User: The target is a bacterial EndoU nuclease domain-containing protein from Bacteroidota, possibly a single domain of it.

Target sequence: MFPATWSNSKIMHAVSNVAINNQWVQQTGRAGAALTRSGHPVRFVVEGIYEGTKIRVIMTHTEIITAFTIR

Starting antibody Fv, numbered sequentially along each chain: VH: EVQLVESGGSVVQPGRALRLSCAASGITFIFGGEYWVRQAPGKGLEWLGVIGIPPDYIYYADSVKGRFTISRDNSKNTLYLQMNSLRIEDTAVYYCAKITLSVSEGFRRNVVWGQGTTVTVSS VL: QSVLTQPRSVSGSPGQSVTISCTGTSSDIGGYNEVSWYQQHPGKAPKFMIYDVSKRASGVPDRFSGSKSGNTASLIISGLQAEDEADYYCSSAASDTTYVFGGGTQLTVL

Reply: Every structure and binding outcome here is a computed prediction, and none comes from measurement.

User: The first trial is heavy Phe107Gln, in CDR-H3, where the phenylalanine rests against target Phe2, Thr66 and Ala67. True or false: with this mutation, the antibody is predicted to bind less well than the starting design.

Reply: True, predicted binding is far weaker. No reliable bound structure emerges, so there are no new contacts to describe. Polar glutamine is probably a poor substitute for a ring on this largely nonpolar patch. The starting sequence remains the working design.

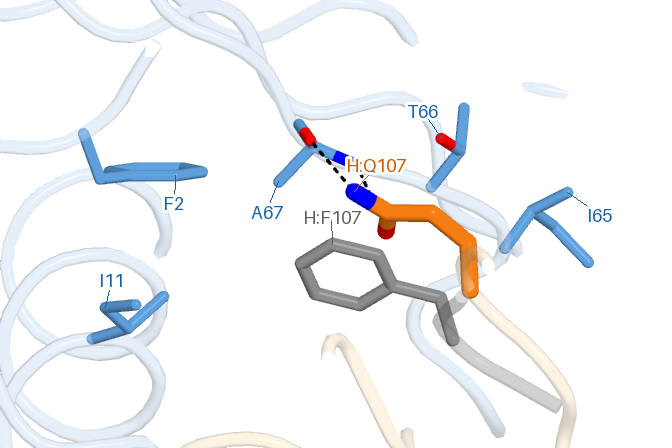
Heavy Phe107Gln near target Phe2, Thr66 and Ala67, with the old side chain gray, the new one orange and target residues blue. Here and below, any dashes link polar atoms that lie close in one sampled model; the text goes by what most predictions agree on, which may be fewer bonds.

User: In CDR-H1, heavy Phe31 touches target Met12, Ser16 and Ile64, while heavy Gly33 forms a backbone-to-backbone hydrogen bond with target Thr62. Could Phe31Val with Gly33Tyr give a tighter predicted hold?

Reply: No, a far looser one, and both mutations are dropped. The antibody's placement becomes uncertain. Valine may leave a gap, or tyrosine may crowd the backbone pairing, but this trial cannot separate the two.

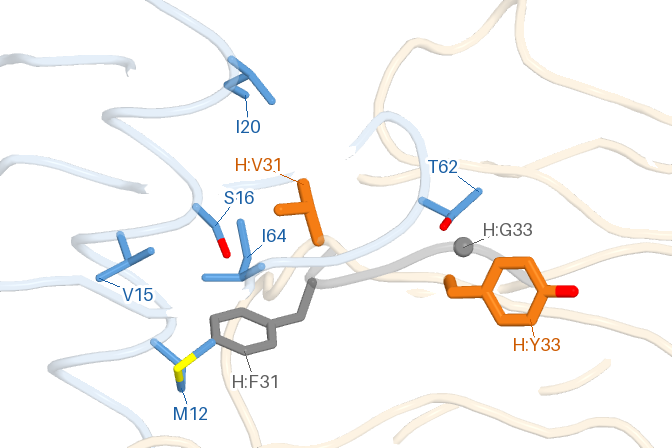
Heavy Phe31Val and Gly33Tyr, with target Met12, Ser16, Thr62 and Ile64.

User: Heavy Pro54, in CDR-H2, lies against target Trp24 and His61, and light Glu34, in CDR-L1, against target Pro41. What happens to binding with heavy Pro54Gln and light Glu34Tyr?

Reply: It is predicted to improve, and both enter the working design. Heavy Gln54 keeps the Trp24 contact but loses His61. Light Tyr34 still meets Pro41 and adds a hydrogen bond to target Glu63. Replacing a negative charge near that glutamate with a hydrogen bond donor plausibly helps, though neither mutation can be credited alone.

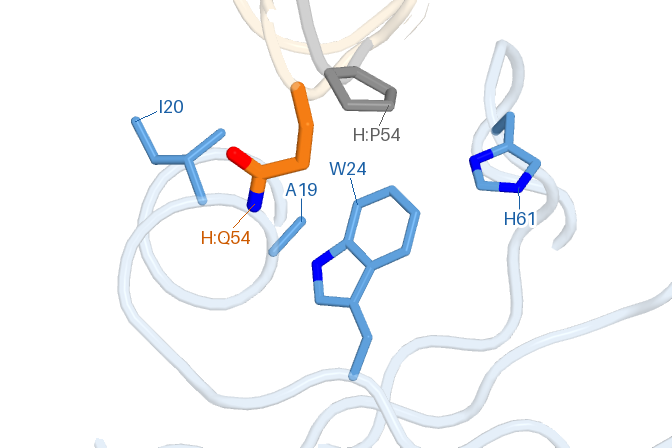
Heavy Pro54Gln, with target Trp24 and His61.

User: Heavy Gly52, in CDR-H2, only grazes target His61 and Thr62. True or false: with Gly52Ala, predicted binding falls below that of the working design.

Reply: True, and by a wide margin, so glycine stays. The alanine presses on His61, while heavy Tyr57 loses contact with Thr62. Even a methyl group may be too much this close to the target loop, or the binder may need glycine's backbone flexibility.

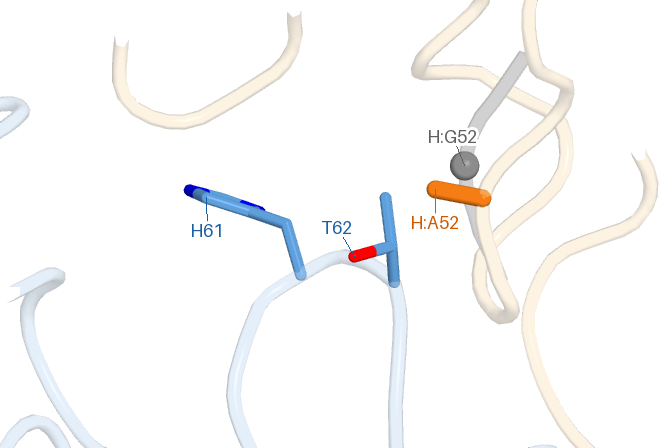
Heavy Gly52Ala, with target His61 and Thr62.

User: Light Tyr32, in CDR-L1, sits against target Leu35. Could Tyr32Phe tighten the modelled hold?

Reply: No, the modelled hold stays similar. Phenylalanine retains Leu35 and also reaches target Gly39, which suggests the hydroxyl contributes little against this loop. The working design keeps its tyrosine.

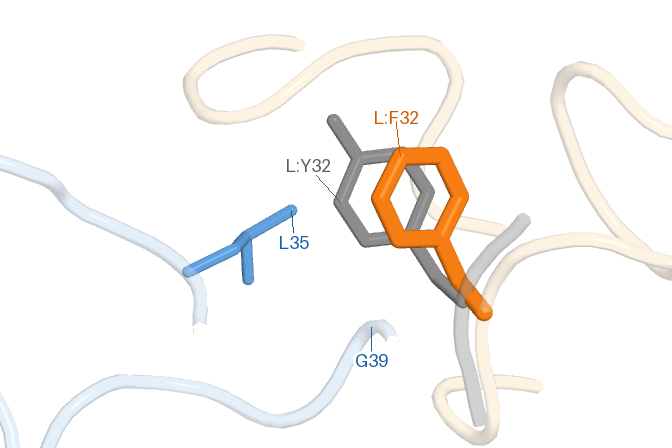
Light Tyr32Phe, with target Leu35 and Gly39.

User: What happens with heavy Ile99Thr, in CDR-H3? The isoleucine contacts target Thr62 and Glu63.

Reply: Nothing much: predicted binding is roughly unchanged. The smaller threonine only brushes those residues, so close packing here seems dispensable. Ile99 is retained.

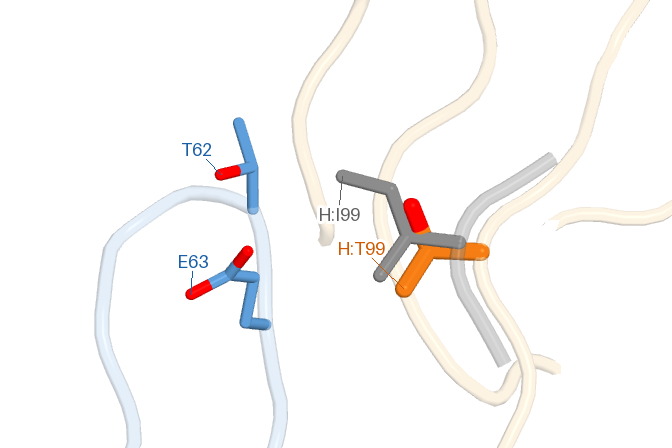
Heavy Ile99Thr, with target Thr62 and Glu63.

User: Light Tyr34 touches target Pro41 and hydrogen bonds to target Glu63. True or false: Tyr34Leu weakens predicted binding.

Reply: False, it is expected to bind about as well. Leucine keeps Pro41 but gives up the hydrogen bond, and heavy Phe29 picks up a contact with target Met12. The bond therefore appears not to be essential. With no gain, tyrosine stays.

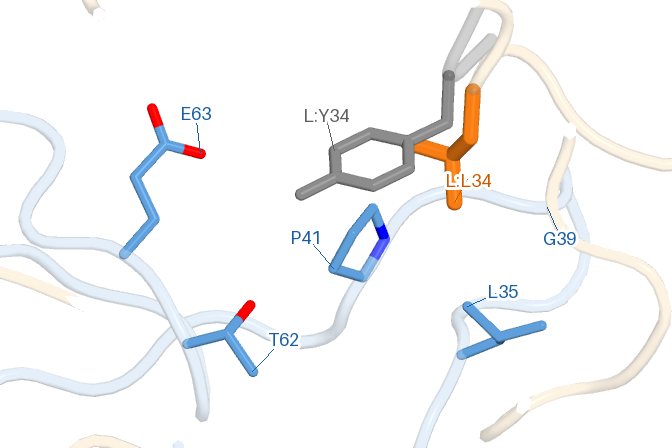
Light Tyr34Leu, with target Pro41 and Glu63.

User: Light Ala94, in CDR-L3, makes no consistent contact with the target. Could Ala94Arg give a tighter hold?

Reply: Yes, the predicted hold is tighter, and the mutation joins the working design. Arginine has no consistent target contact either, so the contacts do not explain the gain. An indirect effect on loop shape or overall charge is possible.

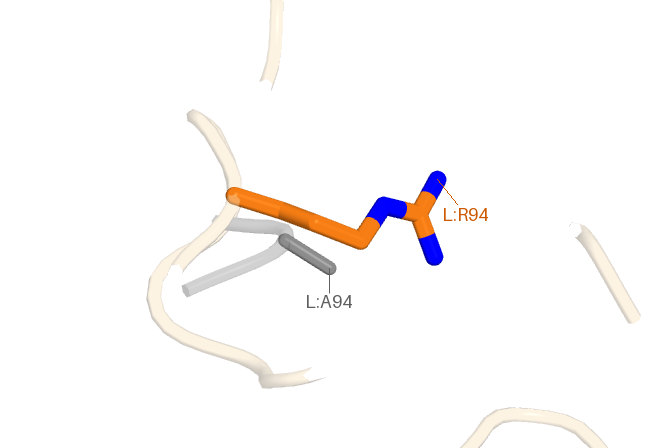
Light Ala94Arg, with no target residue close enough to draw.

User: Heavy Tyr57, in CDR-H2, covers target His61 and Thr62, and heavy Leu101, in CDR-H3, meets target Ile64. What happens if we go with Tyr57Val and Leu101Phe?

Reply: Predicted binding gets much weaker, and neither is kept. Val57 holds on to His61 only, and Phe101 still meets Ile64. Heavy Val50 gains contact with target Thr62, while heavy Val103 loses target Met12. Valine may cover the loop too sparsely, or the bulkier phenylalanine may displace CDR-H3; either or both could be responsible.

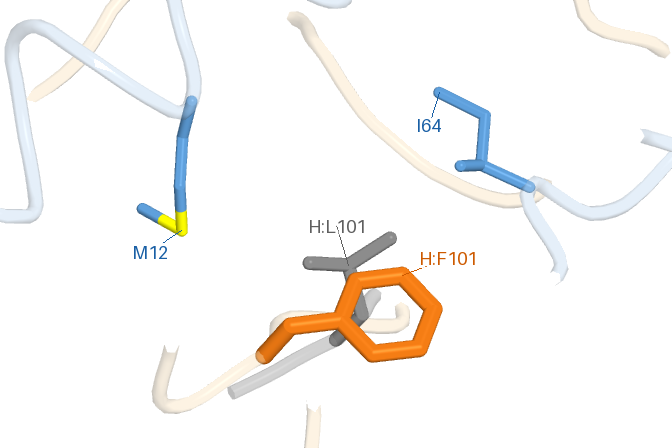
Heavy Leu101Phe, with target Met12 and Ile64.

User: In the current model, light Tyr34 rests on target Pro41, without a steady bond to Glu63. True or false: with Tyr34Phe, the antibody is predicted to bind less well.

Reply: True, predicted binding drops, so tyrosine remains. Phenylalanine touches target His40 as well as Pro41. Losing the hydroxyl cannot be the whole explanation, since leucine lacks it too and is tolerated, albeit before light Arg94 is present. Perhaps a rigid ring with no polar tip sits poorly near Glu63, but the contacts leave this unsettled.

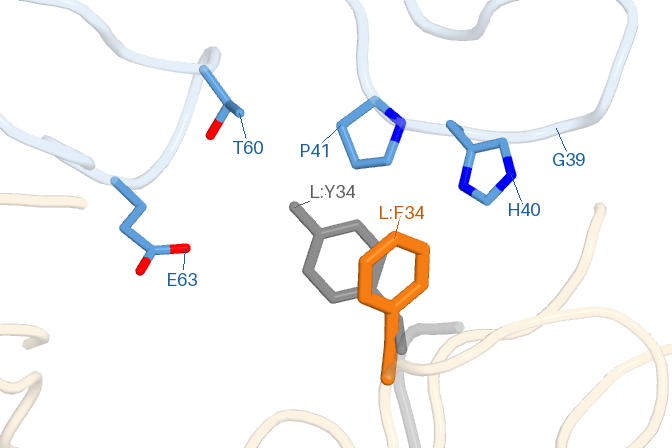
Light Tyr34Phe, with target His40, Pro41 and Glu63.

User: Heavy Leu101 lies on target Ile64, and light Ser95, in CDR-L3, just skims target Leu35. Could heavy Leu101Gln with light Ser95Asn strengthen the hold?

Reply: No, the computed hold is about the same, and the working design is unchanged. Gln101 contacts target Glu63 and Ile64 and hydrogen bonds to the Ile64 backbone, while Asn95 has no lasting target contact. Heavy Phe107 gains target Met12 and Ile64, and heavy Tyr57 loses target Thr62. Gains and losses may cancel, with the new bond perhaps offsetting the cost of burying a polar group.

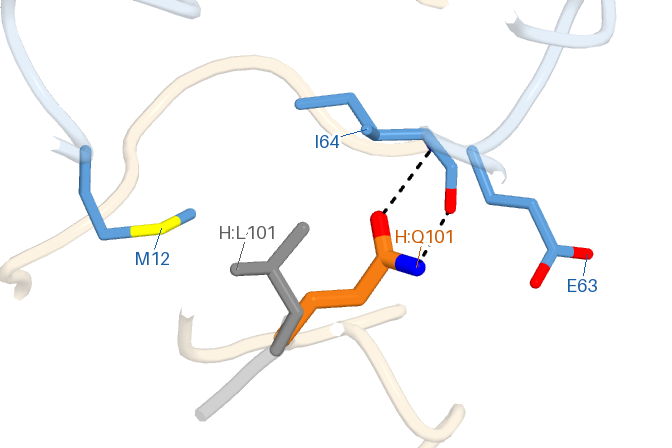
Heavy Leu101Gln, with target Met12, Glu63 and Ile64.

User: What happens with heavy Tyr57Trp, where the tyrosine lies across target His61 and Thr62?

Reply: Binding is predicted to weaken, so Tyr57 stays. Tryptophan keeps both contacts and even adds a hydrogen bond to His61, so the contacts alone do not account for the decline. The larger ring may fit awkwardly against this loop.

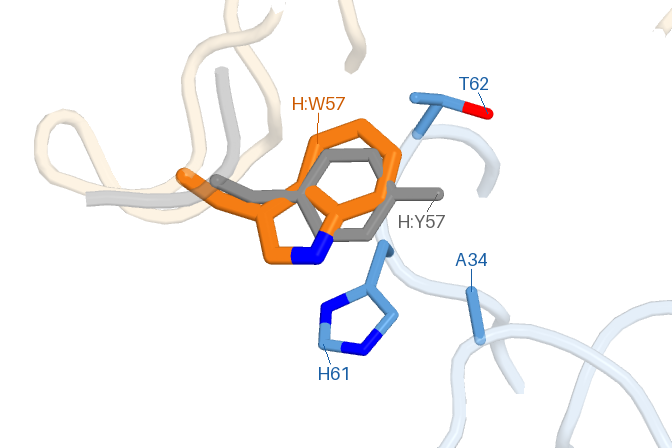
Heavy Tyr57Trp, with target His61 and Thr62.

User: Heavy Phe31 now makes only glancing contact with target Ser16 and Ile64. True or false: Phe31Val on its own lowers predicted binding.

Reply: False, predicted binding improves, and Val31 enters the working design. It nestles against target Ser16, Ile20 and Ile64, and its backbone hydrogen bonds to Ser16. A compact side chain probably lets CDR-H1 settle closer to the target helix. This points to heavy Gly33Tyr as the likely problem in the earlier pair, although the surrounding design has changed since.

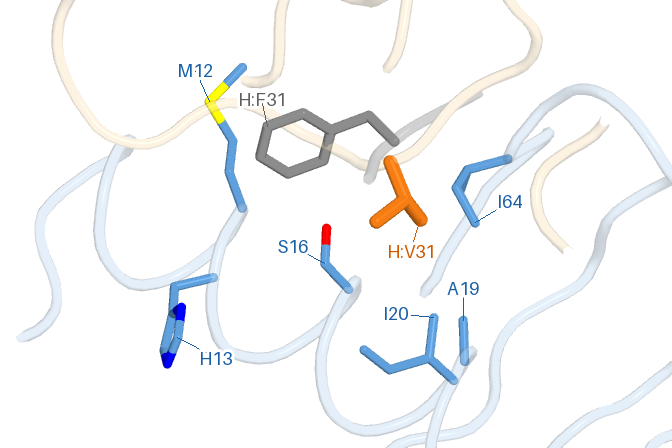
Heavy Phe31Val, with target Ser16, Ile20 and Ile64.

User: Next door, heavy Ile30 touches target Met12, Val15 and Ile64. Could Ile30His tighten the hold?

Reply: No, the predicted hold stays similar. Histidine keeps only Met12, but heavy Thr28 gains target Ser9, and heavy Phe29 gains target Ser16 and Ile20. The loop seems to compensate by redistributing its contacts along the helix. Ile30 stays.

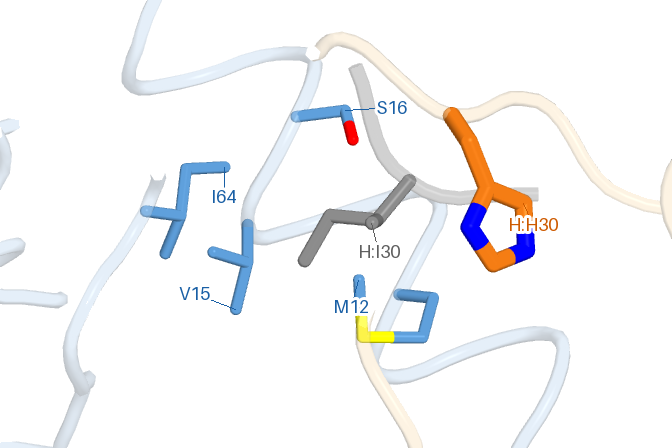
Heavy Ile30His, with target Met12, Val15 and Ile64.

User: Heavy Val111, in CDR-H3, has no regular contact with the target. What happens with Val111Ile?

Reply: Predicted binding hardly moves, and valine is kept. Isoleucine makes no regular contact either, as might be expected of a conservative swap away from the interface.

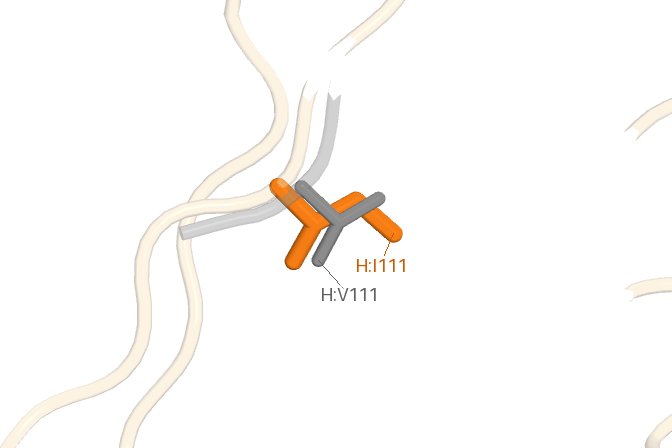
Heavy Val111Ile, with no target residue near enough to show.

User: Which design comes out best overall?

Reply: The one carrying heavy Phe31Val and Pro54Gln with light Glu34Tyr and Ala94Arg. It is predicted to bind far better than the start, with a confidently modelled interface.

Its sequences: VH: EVQLVESGGSVVQPGRALRLSCAASGITFIVGGEYWVRQAPGKGLEWLGVIGIQPDYIYYADSVKGRFTISRDNSKNTLYLQMNSLRIEDTAVYYCAKITLSVSEGFRRNVVWGQGTTVTVSS VL: QSVLTQPRSVSGSPGQSVTISCTGTSSDIGGYNYVSWYQQHPGKAPKFMIYDVSKRASGVPDRFSGSKSGNTASLIISGLQAEDEADYYCSSARSDTTYVFGGGTQLTVL

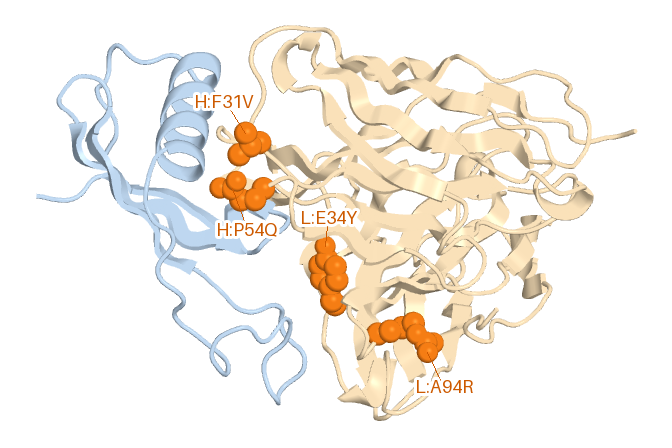
The whole final complex, with the target pale blue, the binder pale orange and side chains that differ from the start as orange spheres.

User: What does this target want from a binder?

Reply: The predictions favor a close fit along target His61 to Ala67, supplied mostly by the heavy chain. Heavy Gly33 and Ile53 pair their backbones with target Thr62 and His61, heavy Tyr57 covers those same residues, and heavy Arg109 forms a salt bridge with target Glu63. Heavy Leu101 meets target Ile64, and heavy Phe107 lies on target Thr66 and Ala67.

Against the target helix, they favor compact nonpolar side chains: heavy Val31 above all, alongside heavy Ile30 and Val103. On the light chain, they favor tyrosine or leucine at 34 and, for unexplained reasons, arginine at 94. Heavy 30, 99 and 101 and light 32 show some tolerance for substitution.

The predictions argue against adding bulk at heavy Gly52 and probably Gly33, and against glutamine at heavy 107, tryptophan at heavy 57, phenylalanine at light 34, or heavy Val57 combined with Phe101. Throughout, they seem to favor a suitable size and shape over simply adding a contact or hydrogen bond.